# Redesigning a minibinder against pseudouridine synthase

The target was a pseudouridine synthase from Gammaproteobacteria.

Target sequence: AGQEMSKTYHAIVRGWREEAGELDYALKVELDKIADKFASQEKEAQDAITLYKPLAKVEVPYSTGKFPTTRYGLMELKPKTGRKHQLRRHMAHLRHPIVGDTTHGDGKHNKLFREEFDAPRLLLHASELRFVHPYTQQEVVIRA

Starting binder: QRWRFYFNDNEDLEELAAAAKKSGDPKTAVALLIAAFMHRTGWRVKYIKKFVKKDPEIRRVFERIERRRR

Predicted structure:
Amino acid sequence: AGQEMSKTYHAIVRGWREEAGELDYALKVELDKIADKFASQEKEAQDAITLYKPLAKVEVPYSTGKFPTTRYGLMELKPKTGRKHQLRRHMAHLRHPIVGDTTHGDGKHNKLFREEFDAPRLLLHASELRFVHPYTQQEVVIRA
Amino acid sequence: QRWRFYFNDNEDLEELAAAAKKSGDPKTAVALLIAAFMHRTGWRVKYIKKFVKKDPEIRRVFERIERRRR
Repeated sequence: AGQEMSKTYHAIVRGWREEAGELDYALKVELDKIADKFASQEKEAQDAITLYKPLAKVEVPYSTGKFPTTRYGLMELKPKTGRKHQLRRHMAHLRHPIVGDTTHGDGKHNKLFREEFDAPRLLLHASELRFVHPYTQQEVVIRA
Repeated sequence: QRWRFYFNDNEDLEELAAAAKKSGDPKTAVALLIAAFMHRTGWRVKYIKKFVKKDPEIRRVFERIERRRR
């Protein structure tokens, strides 16, 4: 039942991706917040898998650098694992940082959304949880 | 073709995107992306309410989407 849980998130990201896909990319535990006593521990990357699906995209004539336009997309994200900041880190790895992410994102795009659209928050949010009830064997869907 | 938007799997948002595309305003395109995000998540973005009040075209789009939410 727990292994059959499906979590769905949505995010606004920088850039476009044309096709749905799967990112299977292990993520290391962040060392900066671990005390010195733990610095000698093995810091192996942990399995992390995220399914992504582009749902909408826009391109606007607003420059944040040398390019004359900027691209944003709406992504459906389904993490298959639950690593710390997995979706934020995976999307940054794909070079589609989530808008509003001050740790893994791009400050120029965050500033643009804050100032032009009054949207200063991380644009990543859970939208759905699905699982099979262990006793009834019926699918339960919880939507936000 | 400086601004384009596609809403692949929601007829209401596709209809609104088509109508709003005629505006030609890139703020409308980004506002629609934010509206699609809110539609999918149920998230009430306090700051977007302020933005909606400032721009009549974006307000009209948002009000249409809100009327179609169930």

All structures and binding effects described here were computed, not measured.

## The binder's first strand and second helix

The first mutant was F7E/R40K. F7, in the binder's first strand, rested on target A56, and R40, in its second helix, on target H10. The modelled interface was essentially unchanged, so the starting design remained the running best. K40 still met H10, while E7 only grazed target L55. Neither original side chain appeared essential.

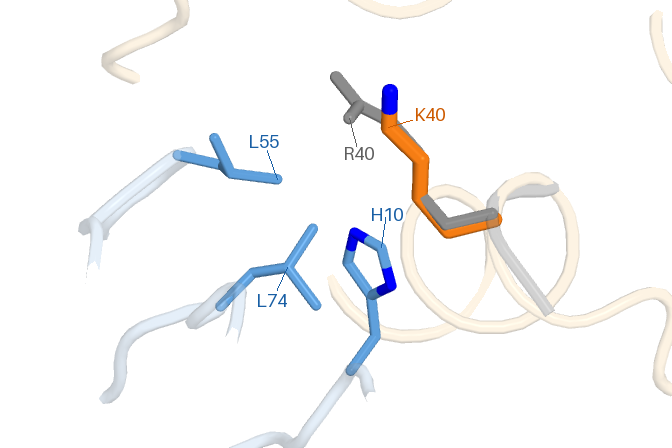
R40K beside target H10, L55 and L74, with the old side chain gray, the new one orange and target residues blue. Here and below, any dashes link polar atoms that lie close in one sampled model; only those that persist from model to model count as bonds in the text.

D9L/F37L changed a loop residue that brushed target K53 and a second-helix ring lying among target H10, A11, I12, L74 and L123 to H125. This was a poorer predicted binder, with no reliable pose. Leucine may have been too small for that largely hydrophobic pocket, though D9L could also have contributed.

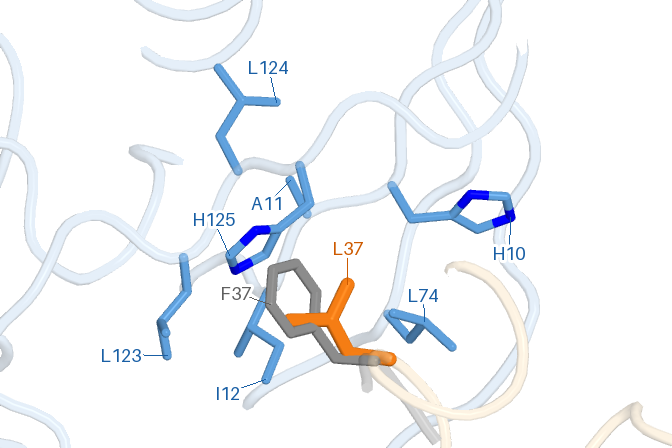
F37L among target H10, I12, L74 and L123 to H125.

In Y6K/R40H, the strand residue replaced had lain against target K57 and paired with it through a backbone hydrogen bond; R40 had touched target H10. Predicted binding stayed level, and the running best stood. K6 kept both interactions, consistent with backbone pairing needing no particular side chain. H40 hydrogen-bonded to H10 and reached target L55, without evident benefit.

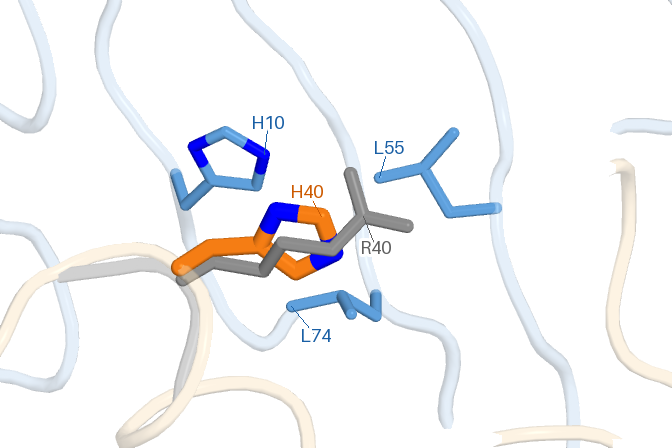
R40H near target H10, L55 and L74.

## The pocket around binder position 37 and its surroundings

R2N/F37W/W43H/F51Y altered the pocket residue and three others. In the binder's loops, R2 had touched target P61, and W43 target R121, L123 and H125; in its third helix, F51 had leaned on target F117. The modelled interface improved greatly, making this the running best.

W37 retained the phenylalanine's contacts, reached target R121 and hydrogen-bonded to the target backbone at H10 and L123. Y51 bonded to the backbone of target E116, while H43 kept only H125 and N2 skimmed target E59. Tryptophan's larger ring and NH donor plausibly suited a pocket edged with backbone groups, but the mutations shared the credit.

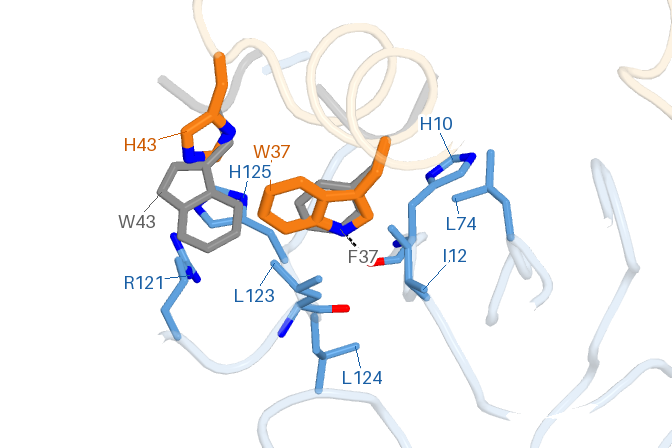
F37W and W43H against target H10, I12, L74, R121 and L123 to H125.

Next came R4H/K27G/V30I/R40W. Binder R4 had lain on target W16 and held target E59 by backbone pairing and a salt bridge, despite target R71's like charge nearby. On the second helix, K27 had formed a salt bridge with target E116 and touched F117, V30 had nestled among target V60, F113 and F117, and R40 had met target H10. The mutant was a far poorer predicted binder and could not be placed confidently. Lost salt bridges, a helix-weakening glycine and crowding were all possible causes.

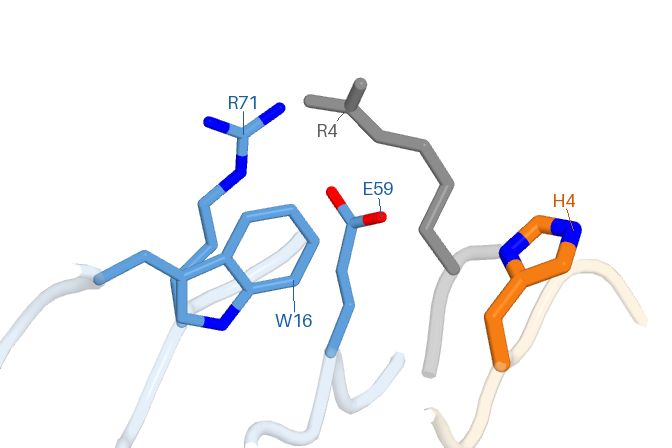
R4H beside target W16, E59 and R71.

N2S/P26L/R40H/G42A replaced P26, a second-helix residue seated on target V60 and P61, along with the binder's light contacts to target E59 and A144 (N2 and G42) and its R40 contact with target H10. The modelled interface deteriorated sharply, leaving no dependable pose. R40H had been tolerated earlier, so suspicion fell on losing the proline and glycine, both of which can set local backbone shape.

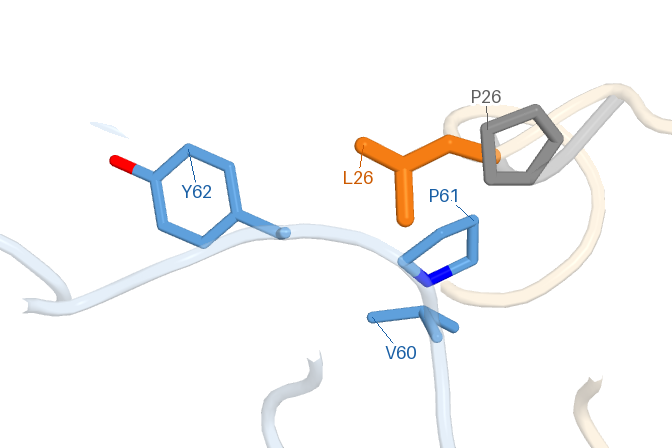
P26L next to target V60, P61 and Y62.

W3F/T28K/W37F/K46E returned the pocket tryptophan to phenylalanine. Binder W3 had rested on target P61, while T28 and K46 had no stable partners. The result was a poorer predicted binder. F37 still occupied the pocket but lost the backbone hydrogen bonds and target R121, and F3 only skimmed target E59 to P61. The pocket losses offered a likely, though unisolated, explanation.

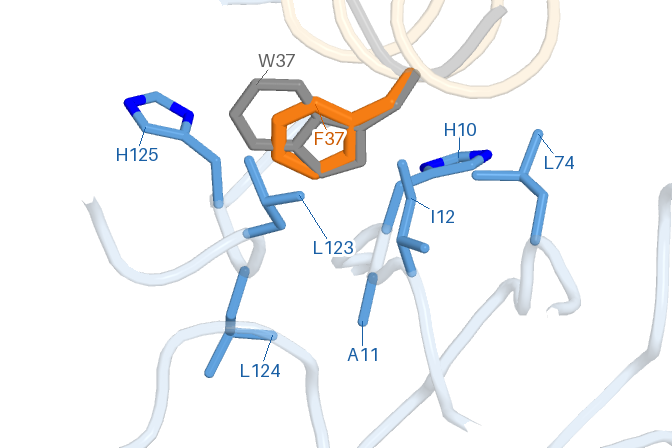
W37F among target H10, I12, L74 and L123 to H125.

## The target loop around F117, and the pocket beside it

K27R/A36H/Y47Q/Y51H involved both contacting helices. Binder K27 had paired with target E116, Y47 had lain on target F117 and bonded to its backbone, Y51 had bonded to the E116 backbone, and A36 had brushed target L74. The modelled interface deteriorated. R27 and H51 touched F117 and H36 pressed on L74, but Q47 barely reached target D118. The salt bridge and hydrogen bonds to this loop had gone, and the added packing apparently did not compensate.

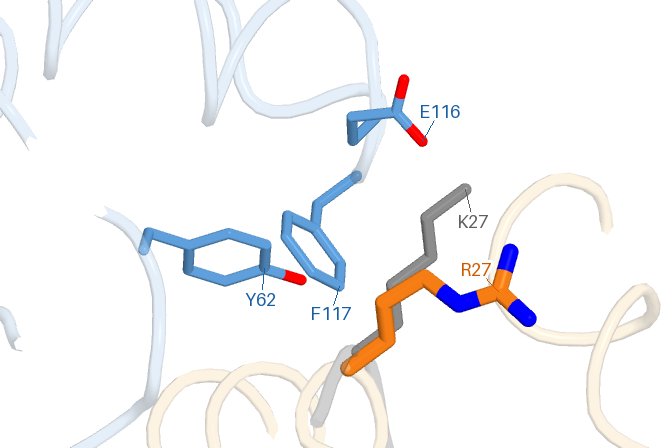
K27R near target Y62, E116 and F117.

W3Y/F5Y/Y51F exchanged only aromatic residues. Binder W3 had touched target P61, F5 had covered target V58, and Y51 had bonded to target E116. Predicted binding was much poorer. Neither Y3 nor Y5 held a steady contact, and F51 lay on target F117 without the hydroxyl needed for its former bond. Loosening both ends of the interface together may have been the cost.

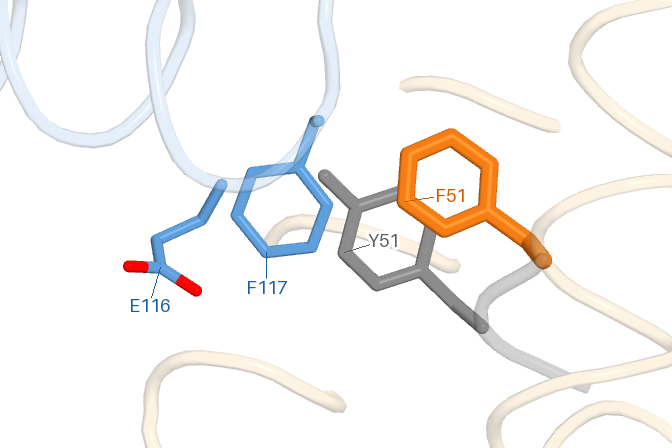
Y51F near target E116 and F117, with the old binder overlaid on the new pose.

W37K/Y51R put positive charges in place of the pocket ring and the tyrosine bonded to target E116. The modelled interface deteriorated badly, and no trustworthy pose emerged. Lysine probably fitted poorly among the target's leucines and isoleucine, where it would pay to shed water and could not supply a broad, flat surface.

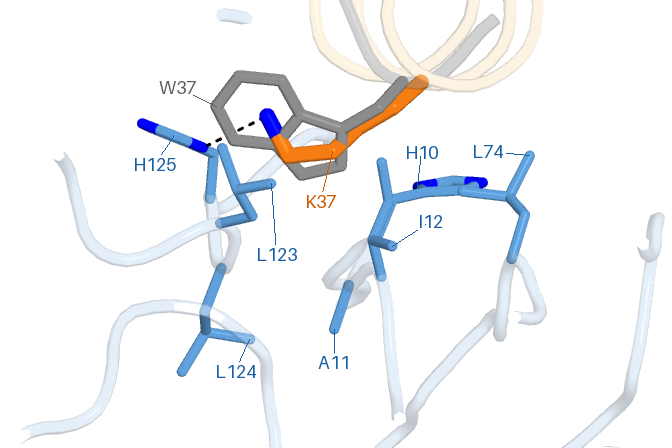
W37K among target H10, I12, L74 and L123 to H125.

N2K/I34V/W37E/R40L brought a negative charge to the pocket. It also changed binder I34, which had lain against target I12, F113 and F117, and the residues touching target E59 and H10 from positions 2 and 40. This was a much poorer predicted binder. E37 hydrogen-bonded to target H125 but lost R121, L123 and L124, while V34 kept F113, gained L123 and lost I12 and F117. Polar bonds seemed no substitute for hydrophobic filling.

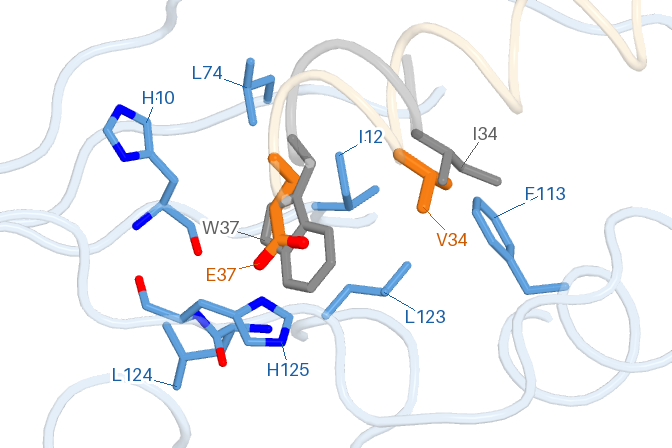
W37E and I34V beside target H10, I12, L74, F113 and L123 to H125.

V30M/Y47W enlarged two binder residues: the valine among target V60, F113 and F117, and the tyrosine bonded to the F117 backbone. The modelled interface deteriorated steeply. M30 additionally reached target Y72, and W47 stayed on F117 without the hydrogen bond. Elsewhere, binder W3, F7 and L33 lost target P61, V58 and A56, respectively, suggesting that extra bulk had disturbed the binder's seating.

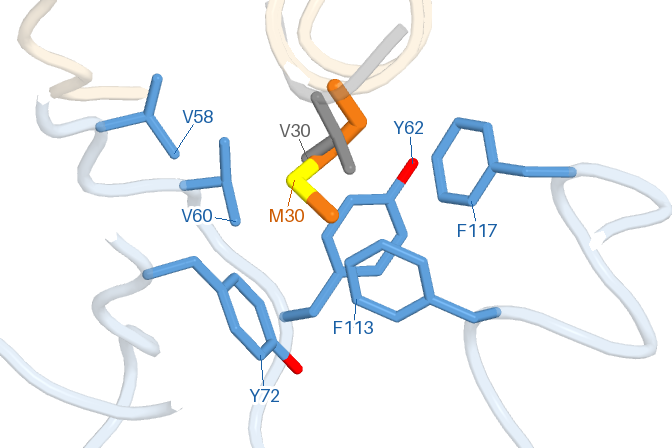
V30M among target V58, V60, Y62, Y72, F113 and F117.

N2P/W37F combined a change at the loop residue grazing target E59 with removal of the pocket tryptophan. The mutant was a poorer predicted binder. P2 made only glancing contacts, and F37 again lacked target R121 and the backbone bonds to H10 and L123. Seeing this pattern with different accompanying mutations strengthened the case for tryptophan.

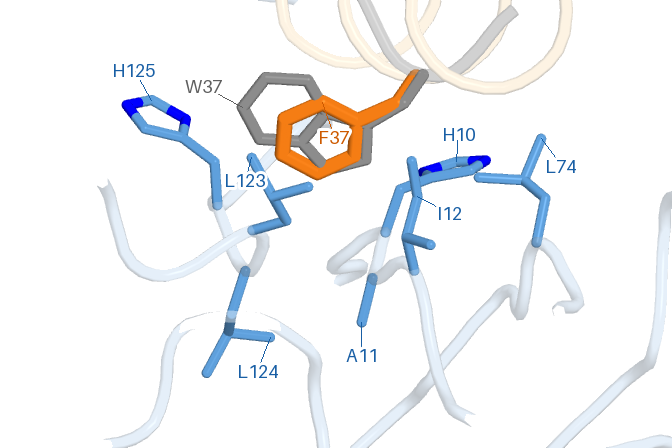
W37F in the pocket lined by target H10, I12, L74 and L123 to H125.

## The strand pairing and the helix face next to it

F5Q/Y6Q replaced the binder's strand residues lying on target V58 and K57. The modelled interface deteriorated. Q6 preserved both packing and backbone pairing with K57, but Q5 barely reached V58, and binder W3 lost target P61. A polar side chain facing the valine was the likelier liability.

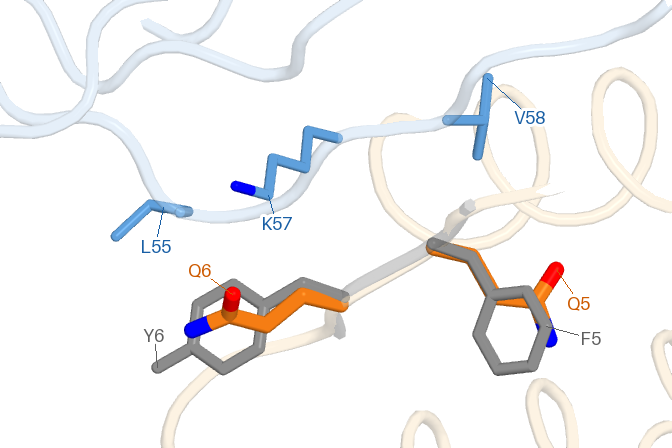
Y6Q and F5Q opposite target L55, K57 and V58.

F5L/T28N/A31Y changed the ring on target V58 and two second-helix residues without steady target contacts. It was a better predicted binder and became the running best. Y31 now lay on target F117, whereas L5 and N28 held no stable contact. Binder I34 gave up F117, and Y51 traded its bond to target E116 for packing on D118, so that bond was evidently dispensable here. The new aromatic contact was a plausible source of the gain.

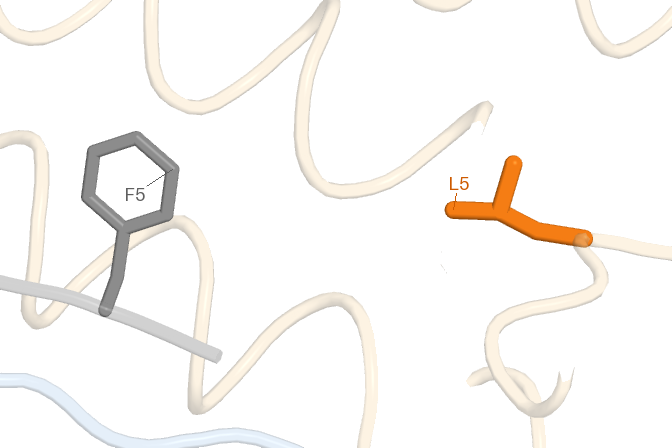
F5L, with the old binder overlaid on the new pose and no target residue close enough to draw.

L33S/K50I removed a second-helix leucine surrounded by target I12, A56, V58, Y72 and L74, and a third-helix salt bridge to target D118. Predicted binding became far poorer, with no credible pose. A small, polar serine probably left the hydrophobic patch uncovered, although the lost charge pair may also have mattered.

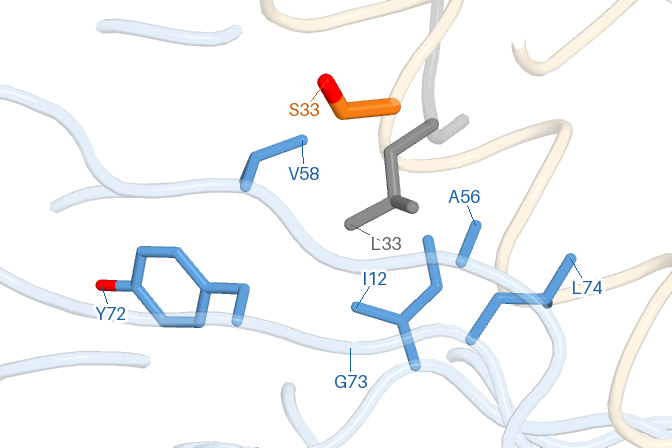
L33S among target I12, A56, V58, Y72, G73 and L74, with the mutant overlaid on the earlier design's pose.

Y6Q/E66V changed a strand residue and a fourth-helix residue, neither of which steadily touched the target in the running best. The modelled interface improved, and both mutations were carried forward. Q6 restored packing and backbone pairing with target K57, while V66 made no stable contact. Recovered pairing may have helped, and the result supported F5Q as the problem in F5Q/Y6Q.

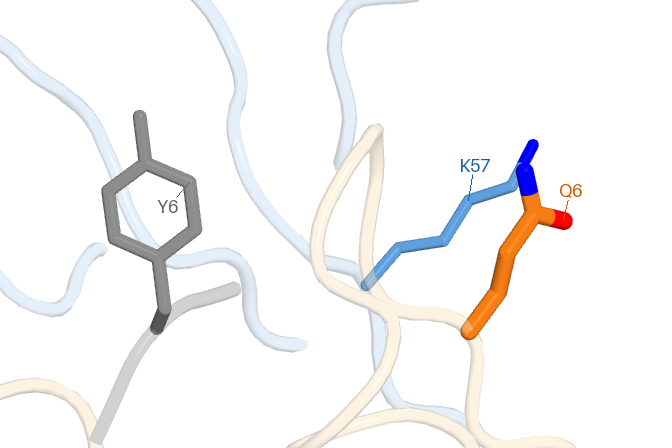
Y6Q beside target K57, with the old binder overlaid on the new pose.

W3F/Q6H replaced the binder's loop residue on target P61 and the glutamine paired with target K57. This better predicted binder took over as the running best. F3 settled on target V60, and H6 kept the backbone bond. Binder R4 regained its salt bridge to target E59, L5 met V58 and P26 met V60, suggesting a snugger fit along the strand. W3F had also appeared in a poorer mutant, so its individual value stayed uncertain.

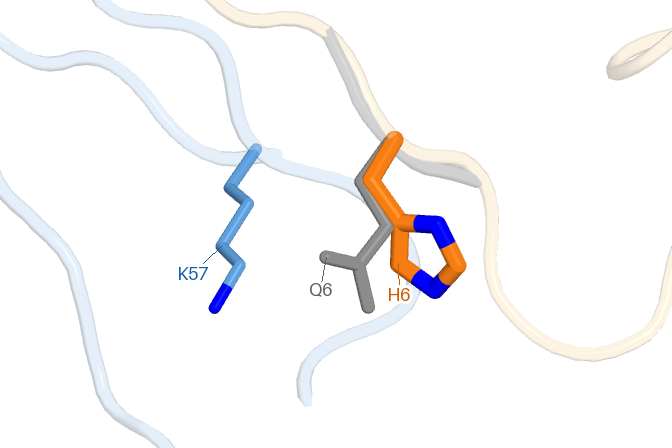
Q6H beside target K57.

## What the target wants from a binder

The overall best was this last mutant, a far better predicted binder than the start, with a confidently modelled interface. It carried R2N/W3F/F5L/Y6H/T28N/A31Y/F37W/W43H/F51Y/E66V.

Final binder: QNFRLHFNDNEDLEELAAAAKKSGDPKNAVYLLIAAWMHRTGHRVKYIKKYVKKDPEIRRVFERIVRRRR

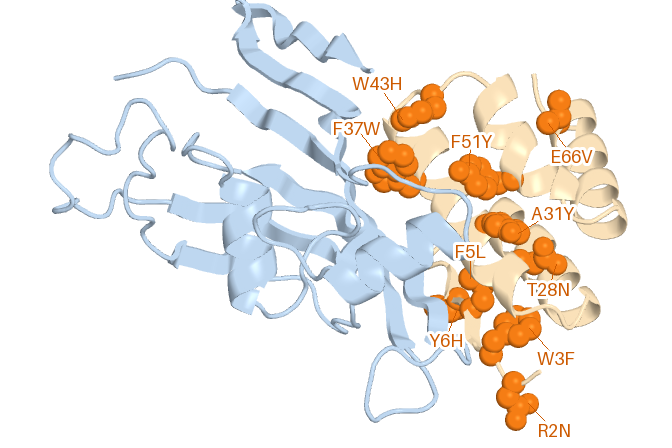
The final complex, with the target pale blue, the binder pale orange and side chains that differ from the start as orange spheres.

The predictions favor a hydrophobic helix face anchored by binder W37, filling the pocket of target H10, I12, L74 and L123 to H125 and bonding to its backbone. Beside it, they favor leucine at binder position 33, compact residues at 26 and 30, isoleucine at 34 and an aromatic at 31 against target F117.

They also favor a binder strand paired with target L55, K57 and E59, with arginine at 4 and a nonpolar residue at 5. Binder positions 6 and 40 accept some variety. At the rim, the preferred design has binder K27 facing target E116, and K50, Y51 and K54 engaging target D118.

The changes to avoid are smaller or charged residues at binder position 37, a small polar residue at 33, extra bulk at 30 and loss of the rim salt bridges. Because mutations always came in groups, each of these preferences remains an inference.